# Editing an antibody Fv against an ArsR-type domain

The target is an HTH arsR-type domain-containing protein from Gemmatimonadota.

Target sequence: MPNTHLVRAIEPAALARAADIIKLLGHAERLKIVEVLENNAATVTEIQDALDLPQAIVSQHLAKMRGCDIVAARRDGNHVYYRIVEPKVHHILNCIRHCDT

Starting Fv, numbered sequentially along each chain: VH: DVQLQESGPSLVKPSQTLSLTCSVTGDSVADYSWSWIRKFPGNRLEYMGFVSAHRGTKYNPSLKSRISITRDTSKNQYYLDLNSVTTEDTATYYCANDFLDYWGQGTLVTVSA VL: DIVLTQSPATLSVTPGNSVSLSCRASQSVNKLLHWYQQKSHESPRLLIKYASTLESGIPSRFSGSGSGTDFTLSINSVETEDFGMYFCQQDYLRIHTFGGGTKLEIK

The two are predicted to dock like this:
Amino acid sequence: MPNTHLVRAIEPAALARAADIIKLLGHAERLKIVEVLENNAATVTEIQDALDLPQAIVSQHLAKMRGCDIVAARRDGNHVYYRIVEPKVHHILNCIRHCDT
Amino acid sequence: DVQLQESGPSLVKPSQTLSLTCSVTGDSVADYSWSWIRKFPGNRLEYMGFVSAHRGTKYNPSLKSRISITRDTSKNQYYLDLNSVTTEDTATYYCANDFLDYWGQGTLVTVSA
Amino acid sequence: DIVLTQSPATLSVTPGNSVSLSCRASQSVNKLLHWYQQKSHESPRLLIKYASTLESGIPSRFSGSGSGTDFTLSINSVETEDFGMYFCQQDYLRIHTFGGGTKLEIK
């Protein structure tokens, strides 16, 4: 028999997407930002306050993550709120959280 | 403040295409993501899909190739096209923003011969 | 697909009493669960986001709790304006799903 039962390749598009996500989240400050956003939407100012990071740094990270569709933005009055829209981020955070040893 | 308003026909015949327009004020459809949701008789809600500024569109698998969501940034509108409708597509259709905290008023579409 | 099961389907209550509505997810959604109210002839209204965060402008008699698969919406001292449908919604996947709803009606 062909050995198609032994190995199932990840879909090429899914593999490419995962690689983009992993590459972008390979940065400690971006991981901290997505941790802040894990259970609530937040503005740049709220993220700055939580992480003690300069506005320009937070904005640059958010722009990169938005361009990769890891976070989304929404205007509400004079504020722009960000939230996680990529489900794989939640899996990555859970893995980090539970990998104690 | 963001406001959304659905418009389109209230009656569609089986096998035709249901076409709806969402007019947006207070924000730009060129940015962010914009959604369509429907509520069937009996109060079941179904998220249909979205159009995104960065990744195009994504649709509920239950609708597969029947659904198309597009936008016209010059009119600040986005659209739902649902092909080959049946009576089971009778529902109230809503447009909404990505966060689903701003919804249109909804428009009832009846599919009947 | 993530299935959200709401119970009870209908809940009859006398105004002034308190109630709890249940939403159970077929797999963990962490805290990415939101609650909506829909009154007759109105669009859905966001009440609770991220399981427990009260949306701006929503009365404090509404509260939410839960994480993972089991979630609760509580209404303390139900008022006549609270009657209607209540839906939970998961935001864990980009294609969201809604619960079947709980109808809150006057006893």
């Amino acid at each position: 028999m062909p050995n198609t039962h032994l190995v199932r390749a990840i879909e090429p598009a899914a593999l490419a997407r995962a690689a983009d996500i992993i590459k972008l989240l390979g940065h400690a400050e971006r991981l901290k930002i997505v941790e802040v956003l894990e259970n609530n939407a937040a503005t740049v100012t709220e993220i700055q306050d939580a992480l003690d990071l300069p506005q320009a740094i937070v904005s640059q990270h958010l722009a990169k993550m938005r361009g990769c569709d890891i976070v989304a933005a929404r205007r509400d009055g004079n504020h722009v709120y960000y939230r996680i829209v990529e489900p794989k981020v939640h899996h990555i955070l859970n893995c980090i959280r539970h990998c104690d040893t | 403040d963001v406001q959304l308003q659905e418009s389109g026909p209230s009656l569609v015949k089986p096998s035709q295409t249901l076409s709806l327009t969402c007019s947006v004020t207070g924000d730009s459809v060129a940015d962010y993501s914009w959604s369509w949701i429907r509520k069937f008789p009996g109060n079941r809600l179904e998220y249909m899909g979205f159009v995104s500024a960065h990744r195009g569109t994504k649709y509920n698998p239950s609708l597969k190739s029947r659904i198309s969501i597009t936008r016209d940034t010059s009119k600040n509108q986005y659209y739902l096209d649902l092909n080959s409708v049946t009576t089971e597509d009778t529902a109230t259709y809503y447009c909404a923003n990505d966060f689903l905290d701003y919804w249109g008023q909804g428009t009832l579409v009846t599919v009947s011969a | 697909d993530i299935v959200l099961t709401q119970s009870p389907a209908t809940l009859s209550v006398t105004p002034g009493n308190s109630v709890s509505l249940s939403c159970r997810a077929s797999q963990s959604v962490n805290k990415l669960l939101h609650w909506y109210q829909q009154k007759s002839h109105e669009s859905p209204r966001l009440l609770i986001k991220y399981a427990s965060t009260l949306e701006s402008g929503i009365p404090s008699r509404f509260s939410g709790s839960g994480s993972g698969t089991d979630f609760t919406l509580s209404i303390n001292s139900v008022e006549t304006e609270d009657f209607g449908m209540y839906f939970c919604q998961q935001d864990y996947l980009r294609i969201h799903t809604f619960g079947g709803g709980t109808k809150l009606e006057i006893k």

Every structure and binding outcome here is a computational prediction, with no assay behind it.

## Design 1

Imagine the starting Fv, our first incumbent, with VH Y32E/D98W. How would its affinity compare?

Result: Lower predicted affinity. In the incumbent, VH Tyr32 rests against target Arg66, Ala73 and Arg74, while VH Asp98 forms a salt bridge and a backbone hydrogen bond with target Arg83. The variant gives up both ring and bridging charge, and cannot be placed reliably.

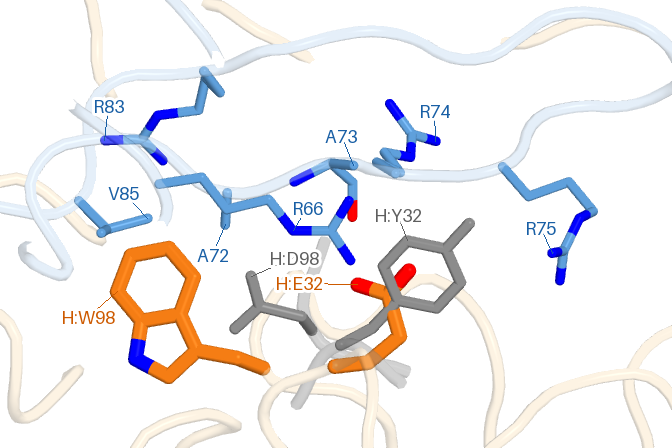
VH Y32E/D98W near target Arg66, Arg74 and Arg83, with old side chains gray, new ones orange and target residues blue. Each close-up shows one of several predicted models, with close polar atoms joined by dashes; the text counts only contacts that most of the models share.

## Design 2

Consider VH R55K/F99V. Does it raise, lower or preserve binding?

Result: It lowers predicted binding. VH Arg55 pairs with target Asp69, and VH Phe99 lies against target Arg74, Tyr81 and Arg83. Lysine keeps the charge, but valine offers much less surface than phenylalanine. With no dependable model of the complex, either edit could be responsible.

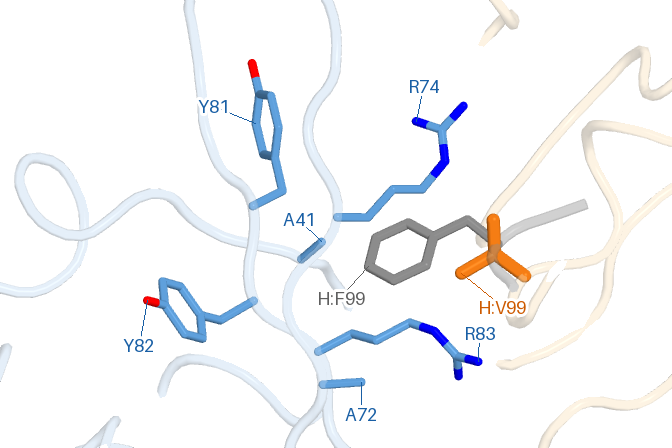
VH F99V beside target Arg74, Tyr81 and Arg83.

## Design 3

Does VH D101Y with VL Y50S make a stronger binder, a weaker one or no difference?

Result: A weaker binder, as modelled. The edits remove VH Asp101's salt bridge to target Arg74 and the VL Tyr50 ring that covers target Asn39 and Asn40. Either loss might explain why no clear binding mode emerges.

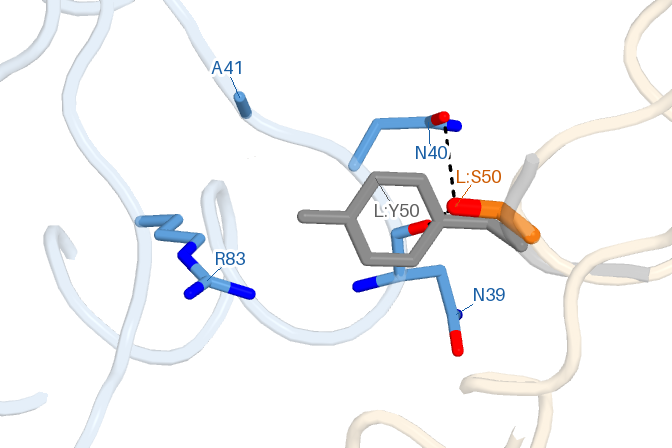
VL Y50S beside target Asn39, Asn40 and Ala41.

## Design 4

Is the effect of VH Y32L/F99Y on affinity positive, negative or null?

Result: Negative, by prediction. Both original rings touch target Arg74, and flat aromatic faces generally suit arginine. Leucine lacks that face, while tyrosine adds a hydroxyl that needs accommodating. The variant's placement is too uncertain to show which matters.

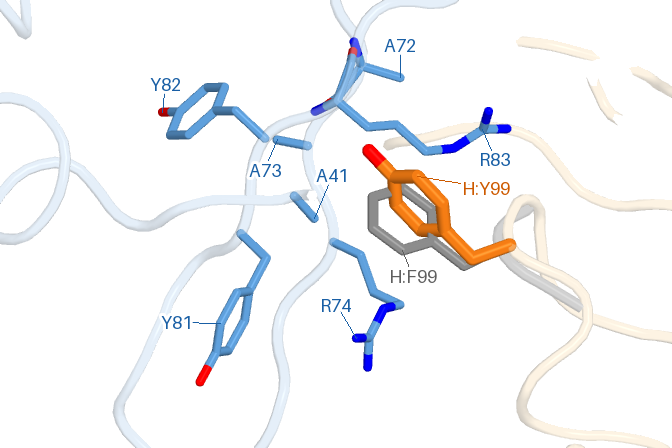
VH F99Y laid onto the incumbent's pose, near target Arg74, Tyr81 and Arg83.

## Design 5

Would the Fv bind better or worse after VH R55I with VL D91G?

Result: Worse, the prediction suggests. Two salt bridges become impossible: VH Arg55 to target Asp69, and VL Asp91 to target Arg83. The variant has no convincing docked position, consistent with charge pairing helping to orient the Fv.

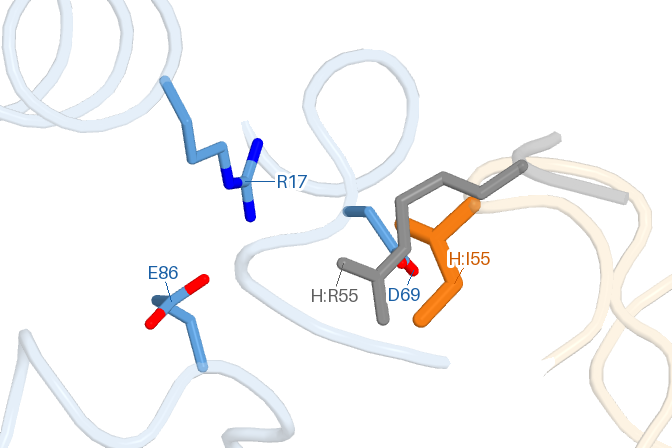
VH R55I laid onto the incumbent's pose, near target Arg17, Asp69 and Glu86.

## Design 6

Suppose only VH F99Y/Y102K separates a variant from the incumbent. How would affinity compare?

Result: Predicted affinity is lower. The edits alter the VH Phe99 ring and replace VH Tyr102, which hydrogen-bonds to target Asp76. Lysine could in principle pair with that aspartate, but the model yields no trustworthy arrangement.

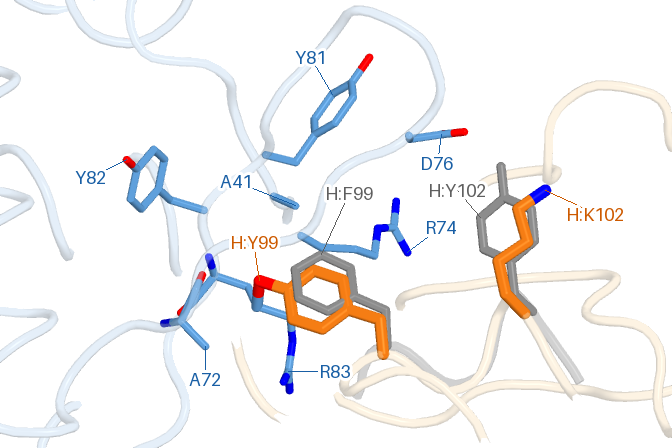
VH F99Y/Y102K near target Arg74, Asp76, Tyr81 and Arg83.

## Design 7

Take VH H54E alone. Does it raise, lower or preserve binding?

Result: It raises predicted binding and becomes the incumbent. In CDR-H2, His54 simply leans on Arg66, part of a target helix. Glutamate keeps that contact and adds a salt bridge, the likely source of the gain. Elsewhere, VL Tyr50 picks up target Ala41, while VH Asp98 loses its backbone hydrogen bond to target Arg83.

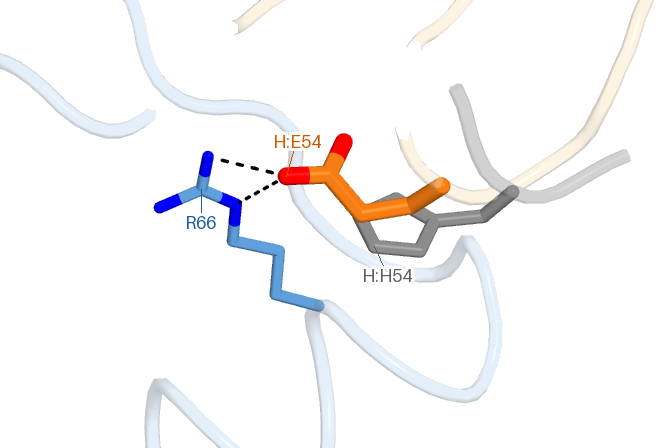
VH H54E beside target Arg66.

## Design 8

Where does VH F99W with VL D91E belong: stronger, weaker or unchanged?

Result: A stronger predicted binder, and both edits carry forward. In the incumbent, VH Phe99 touches Arg74 and Arg83 on the target's strands. The broader tryptophan also reaches target Ala41 and Tyr81. VL Glu91, one carbon longer than aspartate, keeps the salt bridge to target Arg83 and now nestles against it too.

VL Asn30 and Lys31 gain hydrogen bonds to target His90 and Asn39 respectively, though VH Tyr102 loses its bond to target Asp76. A fuller fit around the arginines plausibly helps, but neither edit can take sole credit.

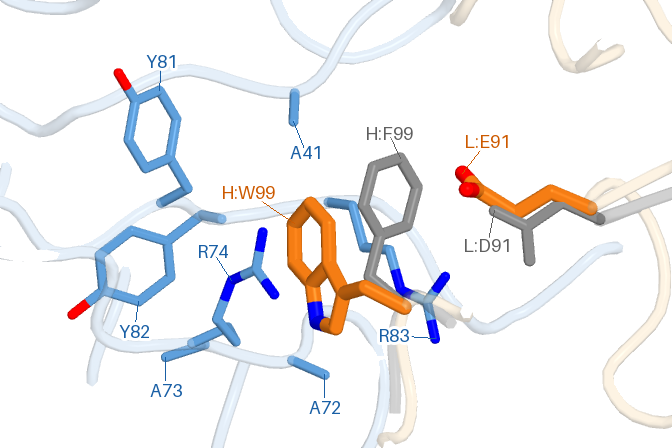
VH F99W and VL D91E near target Ala41, Arg74, Tyr81 and Arg83.

## Design 9

Is the effect of VH Y32E/W99Y positive, negative or null?

Result: Strongly negative in the prediction. VH Tyr32 now lies along target Ala73, Arg74 and Arg75, hydrogen-bonding to the Arg75 backbone. Replacing it while shrinking VH Trp99 leaves no credible complex. Nearby arginines, it seems, do not guarantee that an acid will fit.

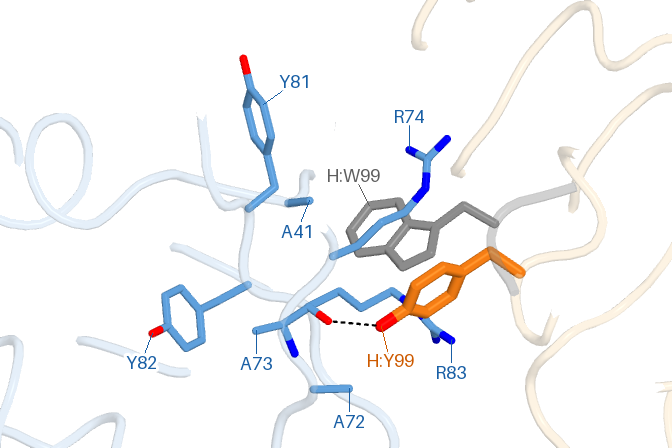
VH W99Y beside target Ala41, Arg74, Tyr81 and Arg83.

## Design 10

Would binding be better or worse after VL L32F/Y50S?

Result: Much worse, as computed. VL Leu32 touches target Asn39, and VL Tyr50 covers Asn40 and Ala41 in the same loop. Phenylalanine may crowd the loop, or serine leave it uncovered, but the modelled complex is too doubtful to say.

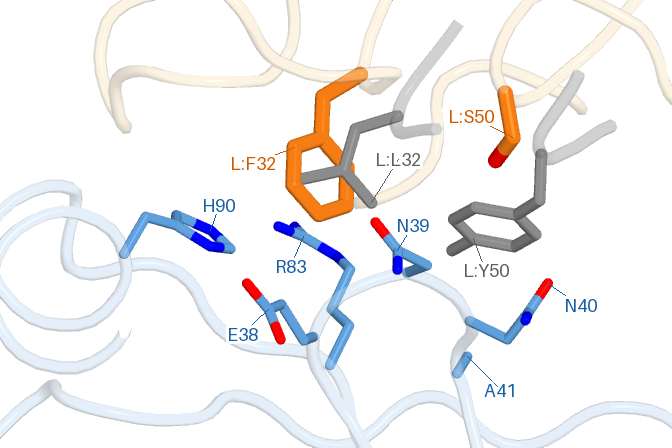
VL L32F/Y50S near target Asn39, Asn40, Ala41 and His90.

## Design 11

Picture the incumbent with VL Y50N/Y92K. How would affinity compare?

Result: Far lower predicted affinity. VL Tyr50's ring leaves target Asn40 and Ala41, and VL Tyr92's leaves target His90. Neither polar replacement offers a comparable flat surface, which may be why the Fv finds no reliable position.

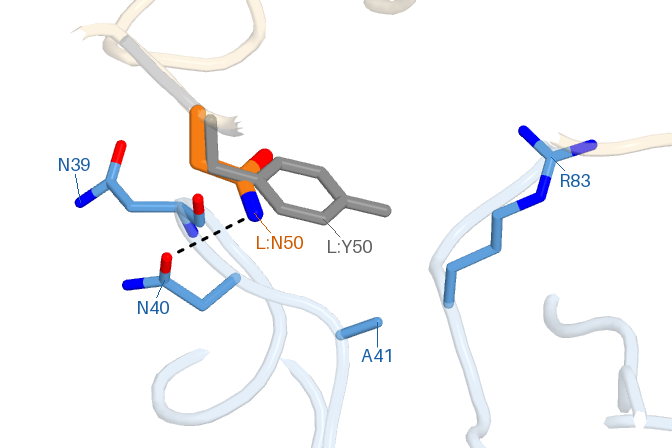
VL Y50N beside target Asn39, Asn40 and Ala41.

## Design 12

Consider VH R55D with VL N30F. Does it raise, lower or preserve binding?

Result: It lowers predicted binding. VL Phe30 trades asparagine's hydrogen bond to target His90 for packing against His90, His91 and Asn94. Meanwhile, the charge reversal at VH 55 breaks the salt bridge to target Asp69, leaving aspartate without a lasting partner. VH Glu54's bridge to target Arg66 also goes, as do VL Lys31's hydrogen bond and VL Leu32's contact with target Asn39. These losses apparently outweigh the new packing.

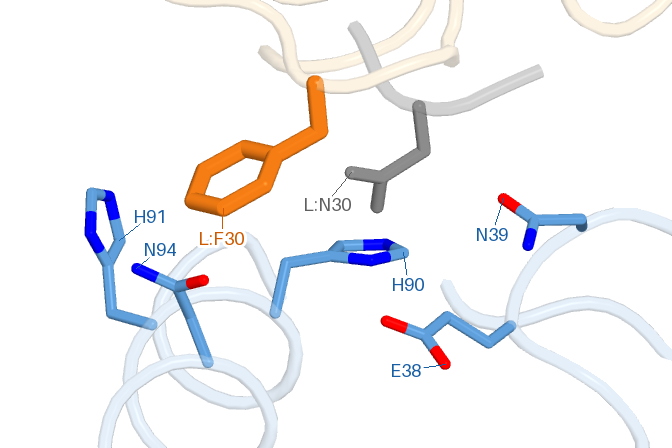
VL N30F beside target His90, His91 and Asn94.

## Design 13

Sort VL R94Y into a bin: stronger, weaker or no change?

Result: A weaker binder, by prediction. In CDR-L3, Arg94 forms salt bridges with target Asp69 and Glu86 and hydrogen-bonds to the target backbone at Asp69 and Val85, despite sitting near target Arg17. Tyrosine manages a hydrogen bond to Glu86 and contact with target Pro87. This lone edit suggests that the acidic patch prefers a positive partner.

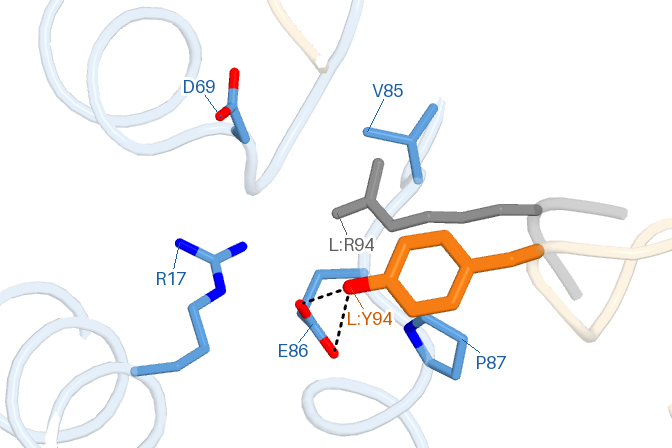
VL R94Y near target Asp69, Val85, Glu86 and Pro87.

## Design 14

Is the effect of VH Y32D with VL L93F positive, negative or null?

Result: The computed effect is strongly negative. The short VH Asp32 only grazes target Ala73, forfeiting tyrosine's packing and hydrogen bond along that strand. VL Phe93 touches target Pro87 just as leucine does, but neighbouring VL Arg94 loses its hydrogen bonds to the target backbone and approaches the like-charged target Arg83. The missing tyrosine is a plausible cause, though either edit may contribute.

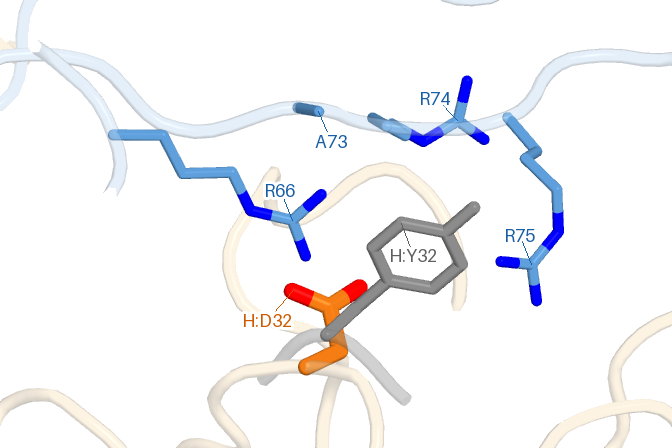
VH Y32D beside target Arg66, Ala73, Arg74 and Arg75.

## Design 15

Would the Fv bind better or worse after VL V29I/L93G?

Result: Better, according to the prediction, and both edits stay. VL 29 makes no sustained target contact as valine or isoleucine, and VL Gly93 gives up most of leucine's contact with target Pro87. VL Asn30 gains a hydrogen bond to the backbone of target Glu38, while VL Arg94 lets go of target Asp69 and nears target Lys88. These contacts do not readily explain the gain; the two loops may simply settle more comfortably.

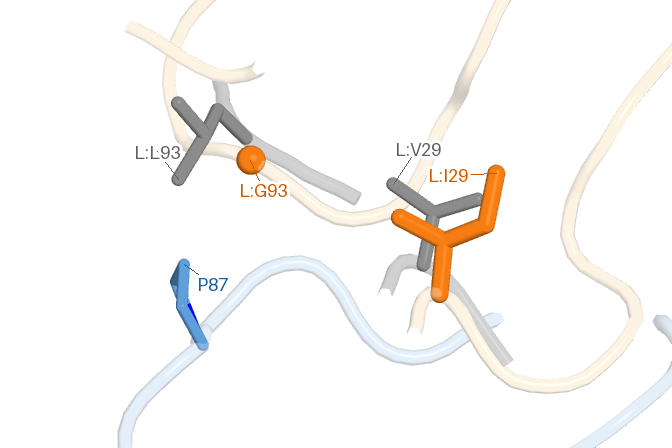
VL V29I/L93G with target Pro87.

## What this target wants

The best design is design 15, which carries VH H54E/F99W and VL V29I/D91E/L93G. It is predicted to bind far better than the starting Fv, with a confidently modelled interface.

Final sequence: VH: DVQLQESGPSLVKPSQTLSLTCSVTGDSVADYSWSWIRKFPGNRLEYMGFVSAERGTKYNPSLKSRISITRDTSKNQYYLDLNSVTTEDTATYYCANDWLDYWGQGTLVTVSA VL: DIVLTQSPATLSVTPGNSVSLSCRASQSINKLLHWYQQKSHESPRLLIKYASTLESGIPSRFSGSGSGTDFTLSINSVETEDFGMYFCQQEYGRIHTFGGGTKLEIK

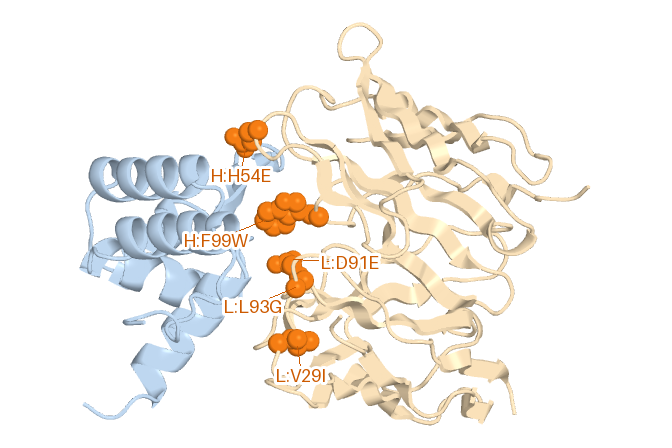
The final complex, with the target pale blue, the binder pale orange and side chains that differ from the start as orange spheres.

The predictions favor aromatic surfaces backed by well-placed charges. VH Tyr32 and Trp99 cover the target's arginine-rich strands, VL Tyr50 covers target Asn40 and Ala41, and VL Tyr92 meets target His90. Beside them, VL Asn30 and Lys31 hydrogen-bond to target Glu38 and Asn39, with VL Leu32 supplying compact packing.

Acids suit VH 27, VH 54, VH 101 and VL 91, which pair with target Arg75, Arg66, Arg74 and Arg83 respectively. Arginines suit VH 55 and VL 94, facing target Asp69 and Glu86. VL 93 appears to need no bulk.

The predictions argue against shrinking the contact rings, putting an acid at VH 32 or giving up those salt bridges. Only VH H54E and VL R94Y are tested alone, so the other preferences are more tentative.